# Designing a nanobody against a DsbA-family protein: a stepwise study

The target was a DsbA-family protein from *Terrisporobacter*, possibly one domain of a longer chain. Proteins of this family typically catalyze the formation of disulfide bonds.

Target sequence: MSLKIKVYLDYICPFCIIAMKSFCDVIKNKNIEVELIPFEICKVGEEKLNPLEDEDVANLWREEIFPASKKLNMNLNIPTIIPHPYTNLAFQGFYFAKQYNKEKEYSKRVYIAFFYENQDIEKVDVIARLAGEVGLDKYQCLQKLEEGKYKEMQYYYIKEAEDDKIEIVPTFTIGDSRLEGLISKEEFEKVIENEIKKS

The binder was a nanobody, a single antibody domain that makes most of its contacts through three loops, CDR1 to CDR3. Its residues are numbered sequentially along the chain, not by an antibody scheme.

Starting design: EVQLVESGGGLVQAGGSLRLFCAASGFTVSGKAMAWLRQAPGKRREWVALIRAGGATRYADSVKDRFTISRDNAKNTVSLQMNSLKPEDTAIYFCARVIYSRAFLWGQGTQVTVSS

The predicted pose of the binder on its target:
């Protein structure tokens, strides 16, 4: 019997990419179904996060993000797209990829593009190209994003996050348990093994 | 030096009202996501209200329509108006700066006690 885990995430969130590294390491040999749920930290029109001009954001990178990344050998650096891009279009690409069961590959590609390759994931042509690189039809992706086809799916995922009372990313719902924020590999192991025993 | 100082807590009878204040120093609250969280004895800390960078607000279901979060950019403060208070609202209330959706509780909090 497989355990189902929901993961609420955003592509600009460094805690998300870090926690996903530990999470994926823990689950790679387990029978676990994973569902990714988009969560936009910054809505279009809100002030974007700027790690170079906001000392609190810069301090968070220095005090928590760099150390956590280094411990996992991720070599994460502050992305050079400054301020951080809105992710609404990147998540429309996610909804497109989900129709073809490629949302996990697409999401991994987007994280790499933003955090390691300095790509501007706010641009529709970038999103379409990244979709193409994971085996999807680039031109169909571009067309659907320009047509605004994913408004209903966006509403569905916003409602799912609201129904689950999600305020923080990353959030992992694991059976009856919920893990939030920067989660260690050991904590994932403990909670997942406990929930497997229950099922 | 970043600092958040919560105030305005106290003892109040059920059905009453109270207004909490959060004074920020070392950064400006304008254009920043800010939140109120609370922790009752023996319970997990829970979010209460969020004001997003753009001014949109969200509330926990248990306080919706009774509590109002607001930001005063001129005074560099965030406040929480609490109406129709219930004994289950008894908790320490914390003001928080929100970065990457995480709440950073840099203050000591303010106690709210609602008697029946």
């Amino acid at each position: 019997m497989s355990l189902k885990i929901k993961v609420y995430l955003d592509y600009i969130c460094p805690f998300c990419i870090i926690a996903m590294k530990s999470f994926c390491d823990v689950i790679k040999n387990k029978n676990i179904e994973v569902e990714l749920i988009p969560f936009e930290i910054c809505k279009v029109g809100e002030e974007k996060l700027n790690p170079l001009e906001d000392e609190d954001v810069a301090n968070l990178w220095r005090e928590e993000i760099f150390p956590a990344s280094k411990k996992l050998n991720m070599n994460l650096n502050i992305p050079t797209i400054i301020p951080h891009p809105y992710t609404n279009l990147a998540f429309q690409g996610f909804y497109f990829a989900k129709q073809y069961n490629k949302e996990k590959e697409y999401s991994k590609r987007v994280y790499i593009a933003f955090f390691y390759e300095n790509q501007d994931i706010e641009k529709v042509d970038v999103i379409a190209r990244l979709a193409g690189e994971v085996g999807l039809d680039k031109y169909q992706c571009l067309q659907k994003l320009e047509e605004g086809k994913y408004k209903e799916m966006q509403y569905y995922y916003i409602k799912e996050a609201e129904d689950d009372k999600i305020e923080i990313v990353p959030t992992f719902t694991i059976g009856d348990s919920r893990l939030e924020g920067l989660i260690s590999k050991e904590e994932f192991e403990k909670v997942i093994e406990n929930e497997i025993k229950k099922s | 030096e970043v600092q958040l100082v919560e105030s305005g807590g106290g003892l109040v009878q059920a059905g009453g009202s109270l207004r909490l204040f959060c004074a920020a120093s070392g950064f400006t609250v304008s254009g920043k996501a800010m939140a109120w969280l609370r922790q009752a004895p023996g319970k997990r800390r829970e979010w209460v209200a969020l004001i997003r960078a753009g001014g949109a607000t969200r509330y926990a279901d248990s306080v919706k329509d009774r509590f109002t979060i607001s930001r005063d950019n001129a005074k560099n403060t965030v406040s929480l108006q609490m109406n129709s208070l219930k004994p289950e609202d008894t908790a320490i209330y914390f003001c928080a700066r929100v970065i990457y959706s995480r709440a950073f509780l840099w203050g000591q909090g303010t106690q709210v006690t609602v008697s029946s």

All the structures and binding outcomes below were computed from models; none has been measured.

The site had two characters. One part was greasy and partly aromatic, with target residues P14, F15, L49, V57, L60 and W61, and H84 at its edge. Around it lay many acids, including target E46, D54, D56, E64 and E167. In the starting model, binder Y100 in CDR3 filled the greasy part, while binder arginines R52, R58, R97 and R102 paired with acids.

Each step changed the best design so far, and a variant replaced it only if it was predicted to bind better.

## 1. R52→I and A53→S

Both residues sat in CDR2. R52 formed a salt bridge with target E46, hydrogen-bonded to the backbone of I41 and lay against K43. A53 made only slight contact with E46 and E47.

Between this variant and the best design so far, predicted binding gave the advantage to the latter, which was kept. I52 still touched E46, and S53 gained a hydrogen bond to the backbone of E47. Losing the arginine's charge next to an acid probably cost more than the serine returned.

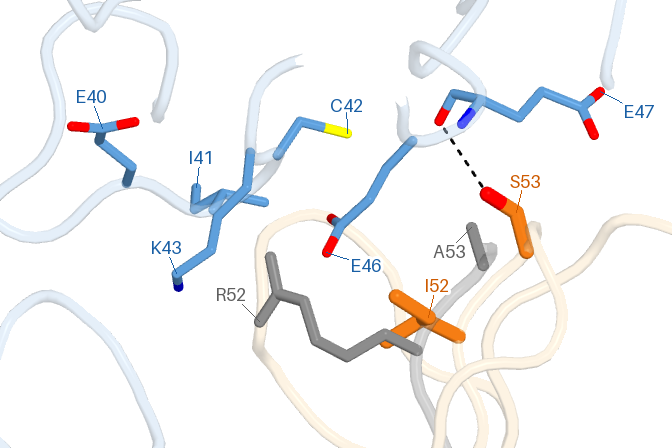
R52→I and A53→S beside target residues I41, K43, E46 and E47, with the old side chains in gray, the new ones in orange and the target's residues in blue. The close-ups each come from a single predicted structure, whose polar contacts are dashed; the text follows the consensus of the predictions, so the two can differ.

## 2. G54→N and Y100→I

G54, in CDR2, lightly touched target E46. Y100 packed against P14, F15, I41, L49, V57, L60 and H84, and hydrogen-bonded to W61 and H84.

The predicted verdict was a large loss, so the best design so far stood. The model placed neither new side chain reliably, so new contacts cannot be read from it. Isoleucine is greasy, but it has no hydroxyl to replace the tyrosine's hydrogen bonds, a likely part of the problem.

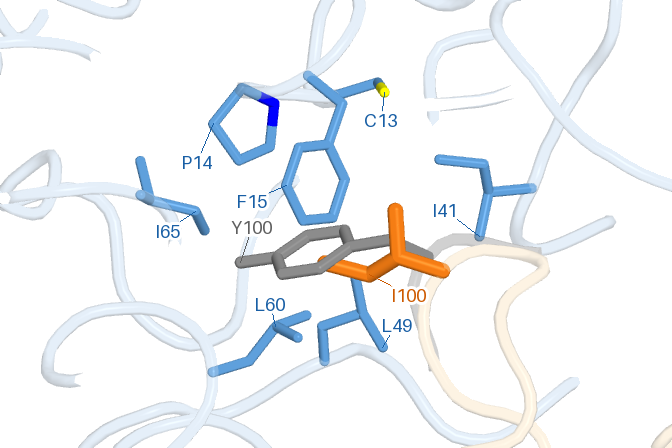
Y100→I near target residues P14, F15, I41, L49 and L60.

## 3. R97→L and Y100→K

R97, in CDR3, formed salt bridges with target D54 and D56. Y100 held the greasy pocket described in step 2.

For the binder carrying both changes, association with the target was predicted to be strongly disfavored, and the earlier design was retained. No dependable placement emerged for L97 or K100. A plausible reading is that leucine gave up a charge the acids wanted, while lysine brought one to a largely greasy pocket.

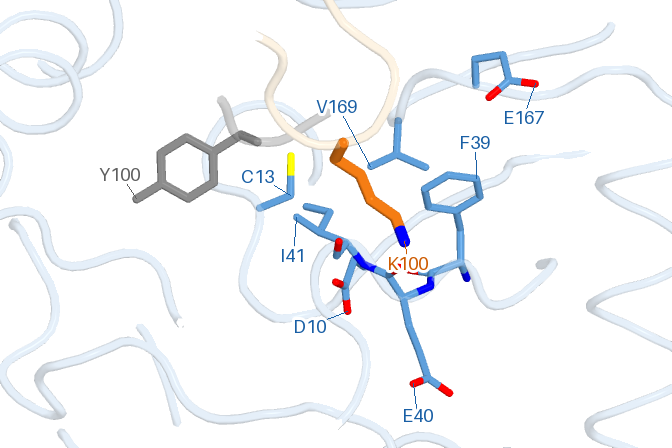
Y100→K, with the variant laid onto the earlier design's pose, near target residues C13, I41, E167 and V169.

## 4. R58→E and R97→Y

Both arginines faced acids: R58, in CDR2, paired with target E167, and R97 with D54 and D56.

After these changes, the binder was predicted to hold the target far more loosely than the best design so far, which was carried on. The modelled position was too uncertain to assign contacts to E58 or Y97. The likely reason is charge: one positive group was removed, and another was replaced by a negative one in an acidic neighborhood.

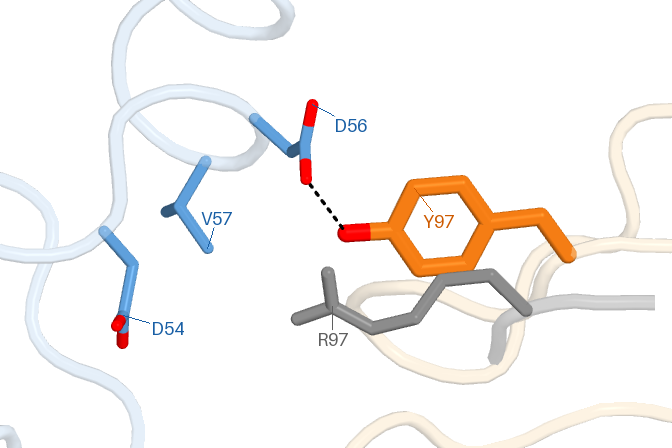
R97→Y near target residues D54, D56 and V57.

## 5. G31→A and S101→I

G31, in CDR1, only grazed target E47. S101, in CDR3, packed on I168, and its side chain hydrogen-bonded to the backbone of V169.

Once the two changes were introduced, the predicted interaction weakened greatly, and the variant was dropped. Neither new residue could be located with confidence. Isoleucine cannot make the serine's side-chain hydrogen bond, which may explain some of the loss, though the alanine was never tested apart from it.

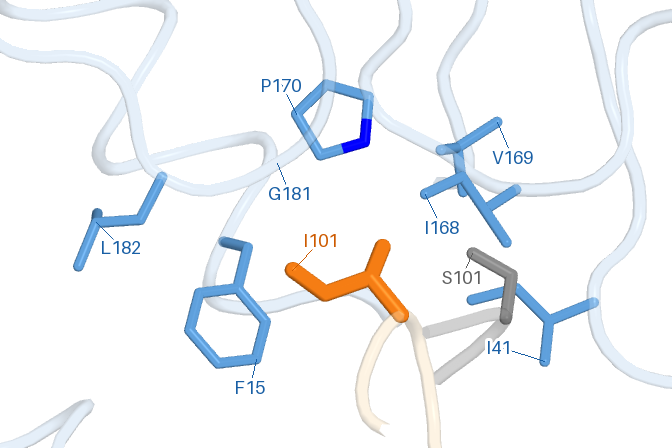
S101→I near target residues I41, I168, V169 and L182.

## 6. G31→N, R58→P and Y100→M

G31 made little contact with target E47, R58 formed a salt bridge with E167, and Y100 filled the greasy pocket while hydrogen-bonding to W61 and H84.

Together, the changes yielded what was predicted to be a much looser binder, so the best design so far did not change. The model gave no trustworthy contacts for the three replacements. Proline could not keep the arginine's charge, nor methionine the tyrosine's ring and hydroxyl; how much each mattered is unknown.

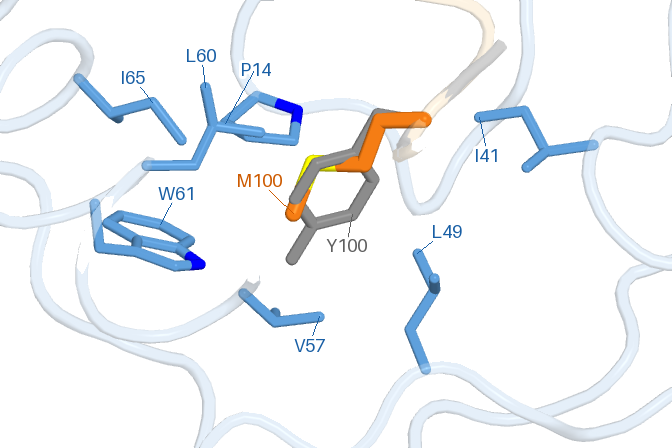
Y100→M near target residues P14, I41, L49, L60 and W61.

## 7. G54→M and Y100→A

G54 lay close to target E46 without much contact. Y100 had the same broad set of pocket contacts as before.

The comparison again went to the best design so far, by a large predicted margin. M54 and A100 had no well-defined place in the model. Alanine is far smaller than tyrosine and has neither ring nor hydroxyl, so it probably left much of the pocket empty.

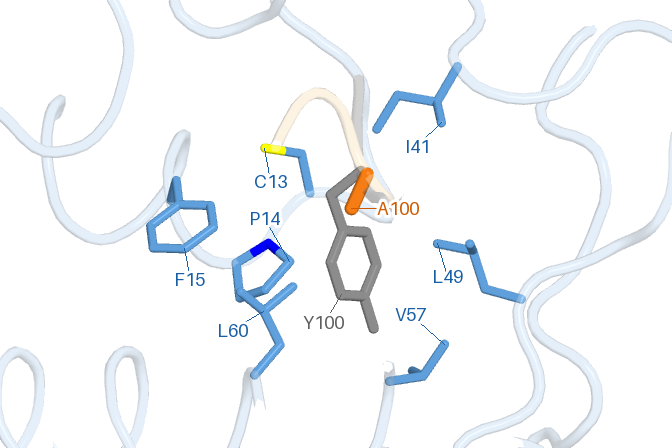
Y100→A near target residues P14, F15, L49, V57 and L60.

## 8. G31→T and R97→M

G31 barely met target E47, while R97 bridged D54 and D56.

The verdict was a predicted loss, plain rather than large, and the variant was not kept. This time the contacts could be read. T31 hydrogen-bonded to E47 and packed on it, and binder K32 formed a salt bridge with D54. M97, however, only rested on D56, and Y100 lost its contacts with I41 and V57. The new contacts apparently did not make up for the missing arginine charge.

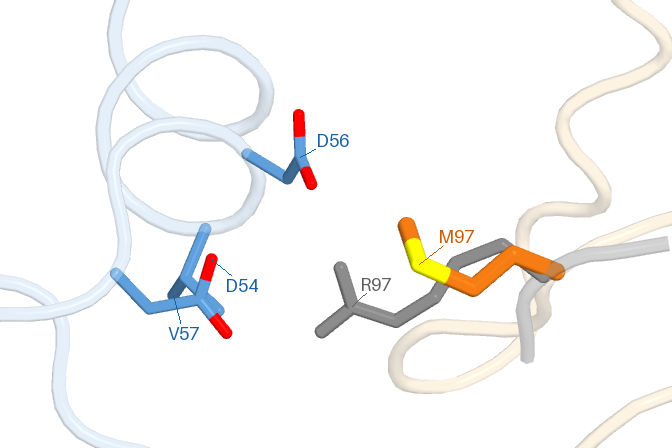
R97→M near target residues D54, D56 and V57.

## 9. F27→Y, G54→A and Y100→W

F27, in CDR1, lightly touched target D56, and G54 did the same with E46. Y100 occupied the greasy pocket.

With all three changes, association with the target was predicted to be strongly disfavored, and the previous design remained in place. The new side chains had no settled positions in the model. Tryptophan is aromatic and can hydrogen-bond, but it is bulkier than tyrosine and may have fitted poorly. The contacts cannot confirm this.

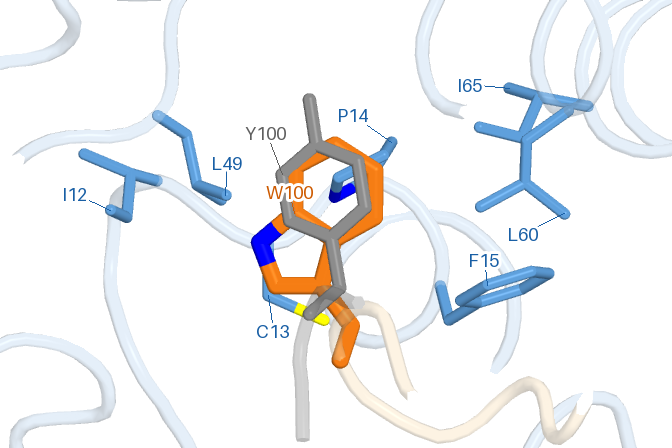
Y100→W near target residues C13, P14, F15, L49 and L60.

## 10. R52→T and Y100→V

R52 paired with target E46 and hydrogen-bonded to the backbone of I41. Y100 had its usual pocket contacts.

The altered binder was predicted to grip the target far more loosely than the best design so far, which was kept. T52 and V100 could not be placed reliably. Valine is greasy but small, and it lacks the tyrosine's ring and hydroxyl, a probable contributor.

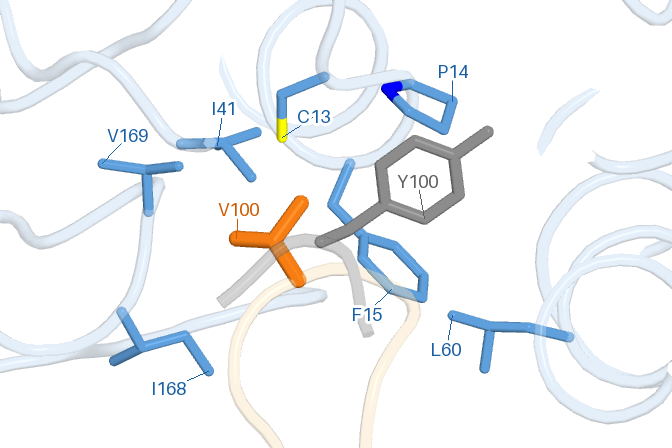
Y100→V near target residues P14, F15, I41, L60 and V169.

## 11. I99→F and R102→W

Both residues were in CDR3. I99 packed on target D56 and L60. R102 lay against F15 and formed a salt bridge with E64.

Once these changes were made, the predicted interaction strengthened, and this variant became the best design so far. F99 reached L49, N50, P51, V57 and L60. W102 packed on F15 and G181 and kept a hydrogen bond to E64. The larger aromatic surface probably helped, although the pair was not separated.

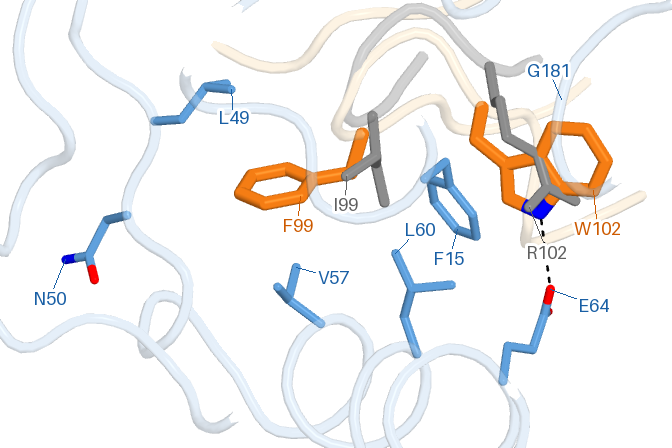
I99→F and R102→W near target residues F15, L49, L60, E64 and G181.

## 12. R97→S and F104→K

In the new best design, R97 formed salt bridges with target E53, D54 and D56. F104, also in CDR3, packed on D56, V57 and L60.

The two changes gave a much looser binder by prediction, so step 11's design was retained. The binder shifted on the target, and neither S97 nor K104 kept a stable contact. New contacts formed elsewhere, including a salt bridge between binder K32 and E63. They probably could not replace the lost charge pairing and greasy packing.

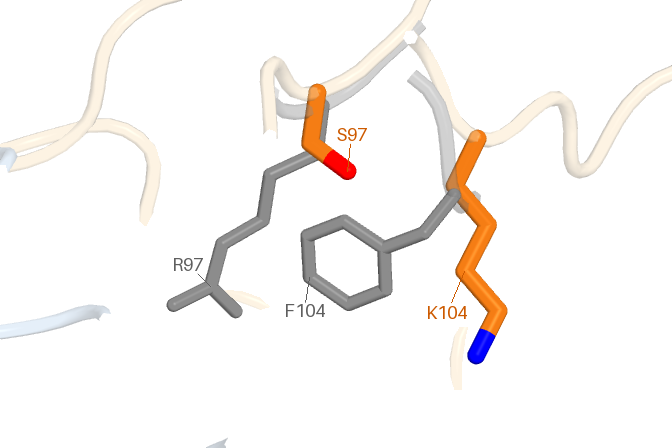
F104→K and R97→S, with the old binder laid onto the new pose; no target residue is close enough to be drawn.

## 13. G31→H and S101→Y

G31 touched target E47 only slightly. S101 packed on I168 and hydrogen-bonded to the backbone of V169.

Predicted binding strongly favored the best design so far over this variant. H31 came only marginally near D56. Y101 packed on I41 but lost the serine's contacts with I168 and V169. The binder's D61 also lost its salt bridge with K165. A small polar residue seemingly suited position 101 better than a bulky one.

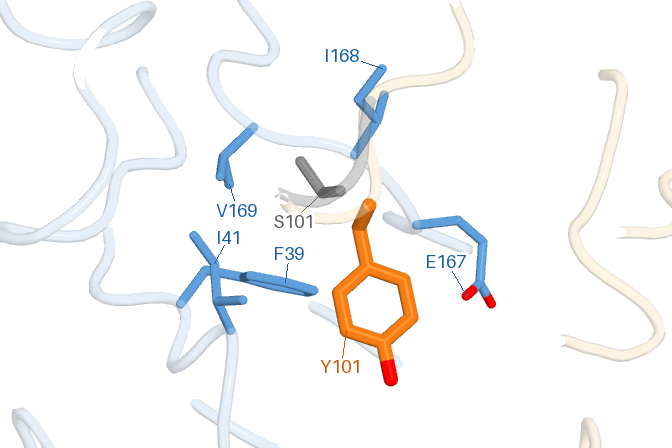
S101→Y near target residues I41, E167, I168 and V169.

## 14. G54→D, A56→S and F99→L

G54 had no lasting contact, and A56, in CDR2, just reached target E46. F99 packed on L49, N50, P51, V57 and L60.

The prediction called this a large loss, and the design from step 11 continued. None of the three new residues had a reliable position. Leucine is greasy but smaller than phenylalanine and not aromatic, so it may have covered the patch less well; the other two changes could also have contributed.

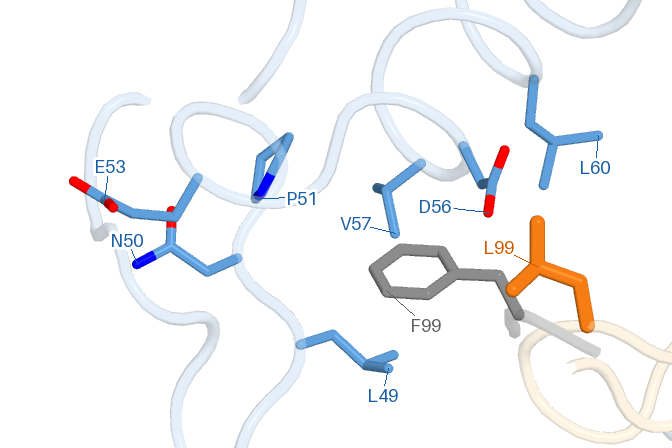
F99→L near target residues L49, N50, P51, V57 and L60.

## 15. R52→Q and Y100→I

R52 still hydrogen-bonded to the backbone of target I41, but now lay near the like-charged K43 and no longer paired with E46. Y100 packed on P14, F15, L49, W61, I65 and H84, with hydrogen bonds to W61 and H84.

For this variant, association was predicted to be strongly disfavored, and nothing was carried forward. Q52 and I100 lacked dependable modelled contacts. As in step 2, isoleucine could not supply the tyrosine's hydroxyl, a likely part of the cost.

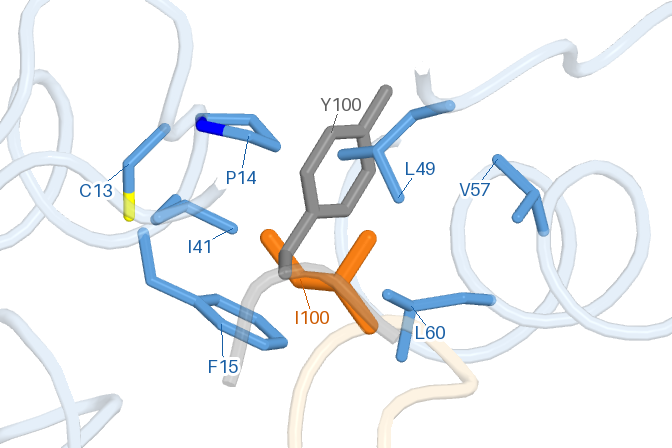
Y100→I near target residues P14, F15, I41, L49 and L60.

## 16. A33→V, R52→I and W102→Y

A33, in CDR1, had no steady contact. R52 hydrogen-bonded to the backbone of target I41 but crowded K43. W102 packed on F15 and G181 and hydrogen-bonded to E64.

With these changes, the binder was predicted to hold the target more tightly, and it became the best design so far. V33 still touched nothing steadily, and I52 packed on E46. Y102 kept F15 and the hydrogen bond to E64 while adding L60 and L182. Removing R52 may have cost less than in step 1 because it no longer had a salt bridge to lose.

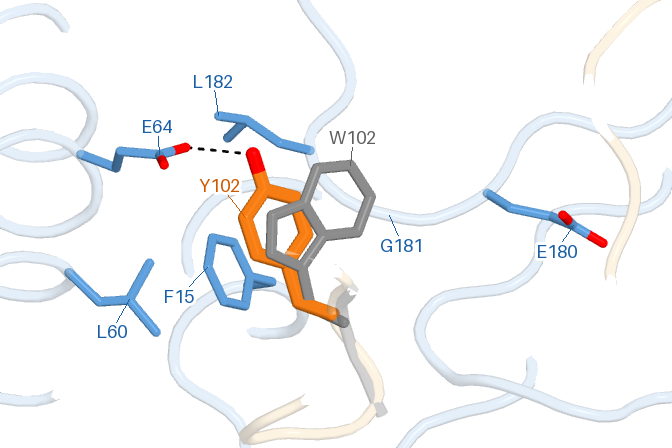
W102→Y near target residues F15, L60, E64, G181 and L182.

## 17. A53→S and T57→N

A53 packed on target E47. T57, also in CDR2, made no steady contact.

These changes were predicted to strengthen the interaction, and the variant became the best design so far. S53 hydrogen-bonded to E47 through both its backbone and its side chain, and still packed on it. N57 remained without contact, while S101 gained packing on I41. Serine's added polar group probably helped, though asparagine's share was not isolated.

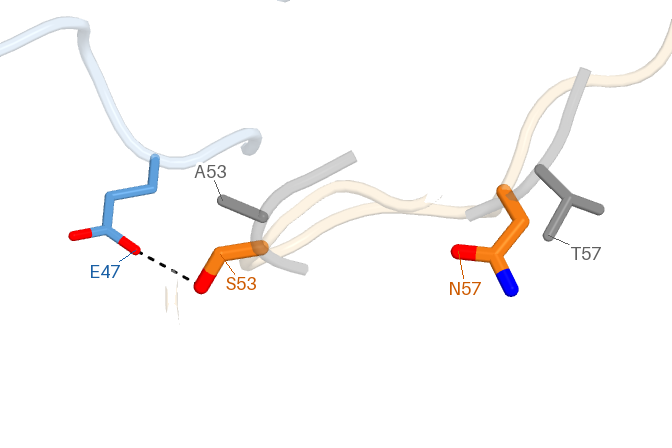
A53→S and T57→N near target residue E47.

## The final design and its lessons

The design from step 17 was the overall best, predicted to bind far better than the starting design.

Final design: EVQLVESGGGLVQAGGSLRLFCAASGFTVSGKVMAWLRQAPGKRREWVALIISGGANRYADSVKDRFTISRDNAKNTVSLQMNSLKPEDTAIYFCARVFYSYAFLWGQGTQVTVSS

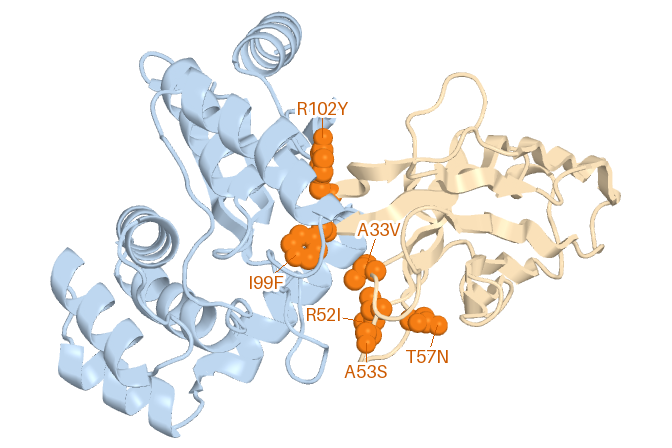
The whole final complex, with the target in pale blue, the binder in pale orange and the side chains that differ from the start as orange spheres.

What did this target want from a binder, according to the predictions? At position 100 they favored tyrosine, which combined an aromatic ring with hydrogen bonds to target W61 and H84. Isoleucine, valine, methionine, alanine, lysine and tryptophan all appeared in much weaker variants, though always alongside other changes.

Position 97 favored arginine, facing target E53, D54 and D56. Position 58 also favored arginine, which ended up paired with E46; glutamate and proline there came with large losses. Negative charge is best avoided near these acids.

Position 99 favored phenylalanine over the greasy patch, and position 102 an aromatic residue that could also hydrogen-bond to E64. Position 104 seemed to need a greasy residue rather than lysine. Position 101 favored a small polar serine, since both bulky replacements accompanied large losses.

Positions 52 and 53 taught that context matters. Isoleucine and serine together lost at first, yet each later formed part of an improved design. A change that fails once may deserve another trial after its surroundings have changed.

Finally, every step combined changes, so these preferences belong to sets of residues more securely than to any single one.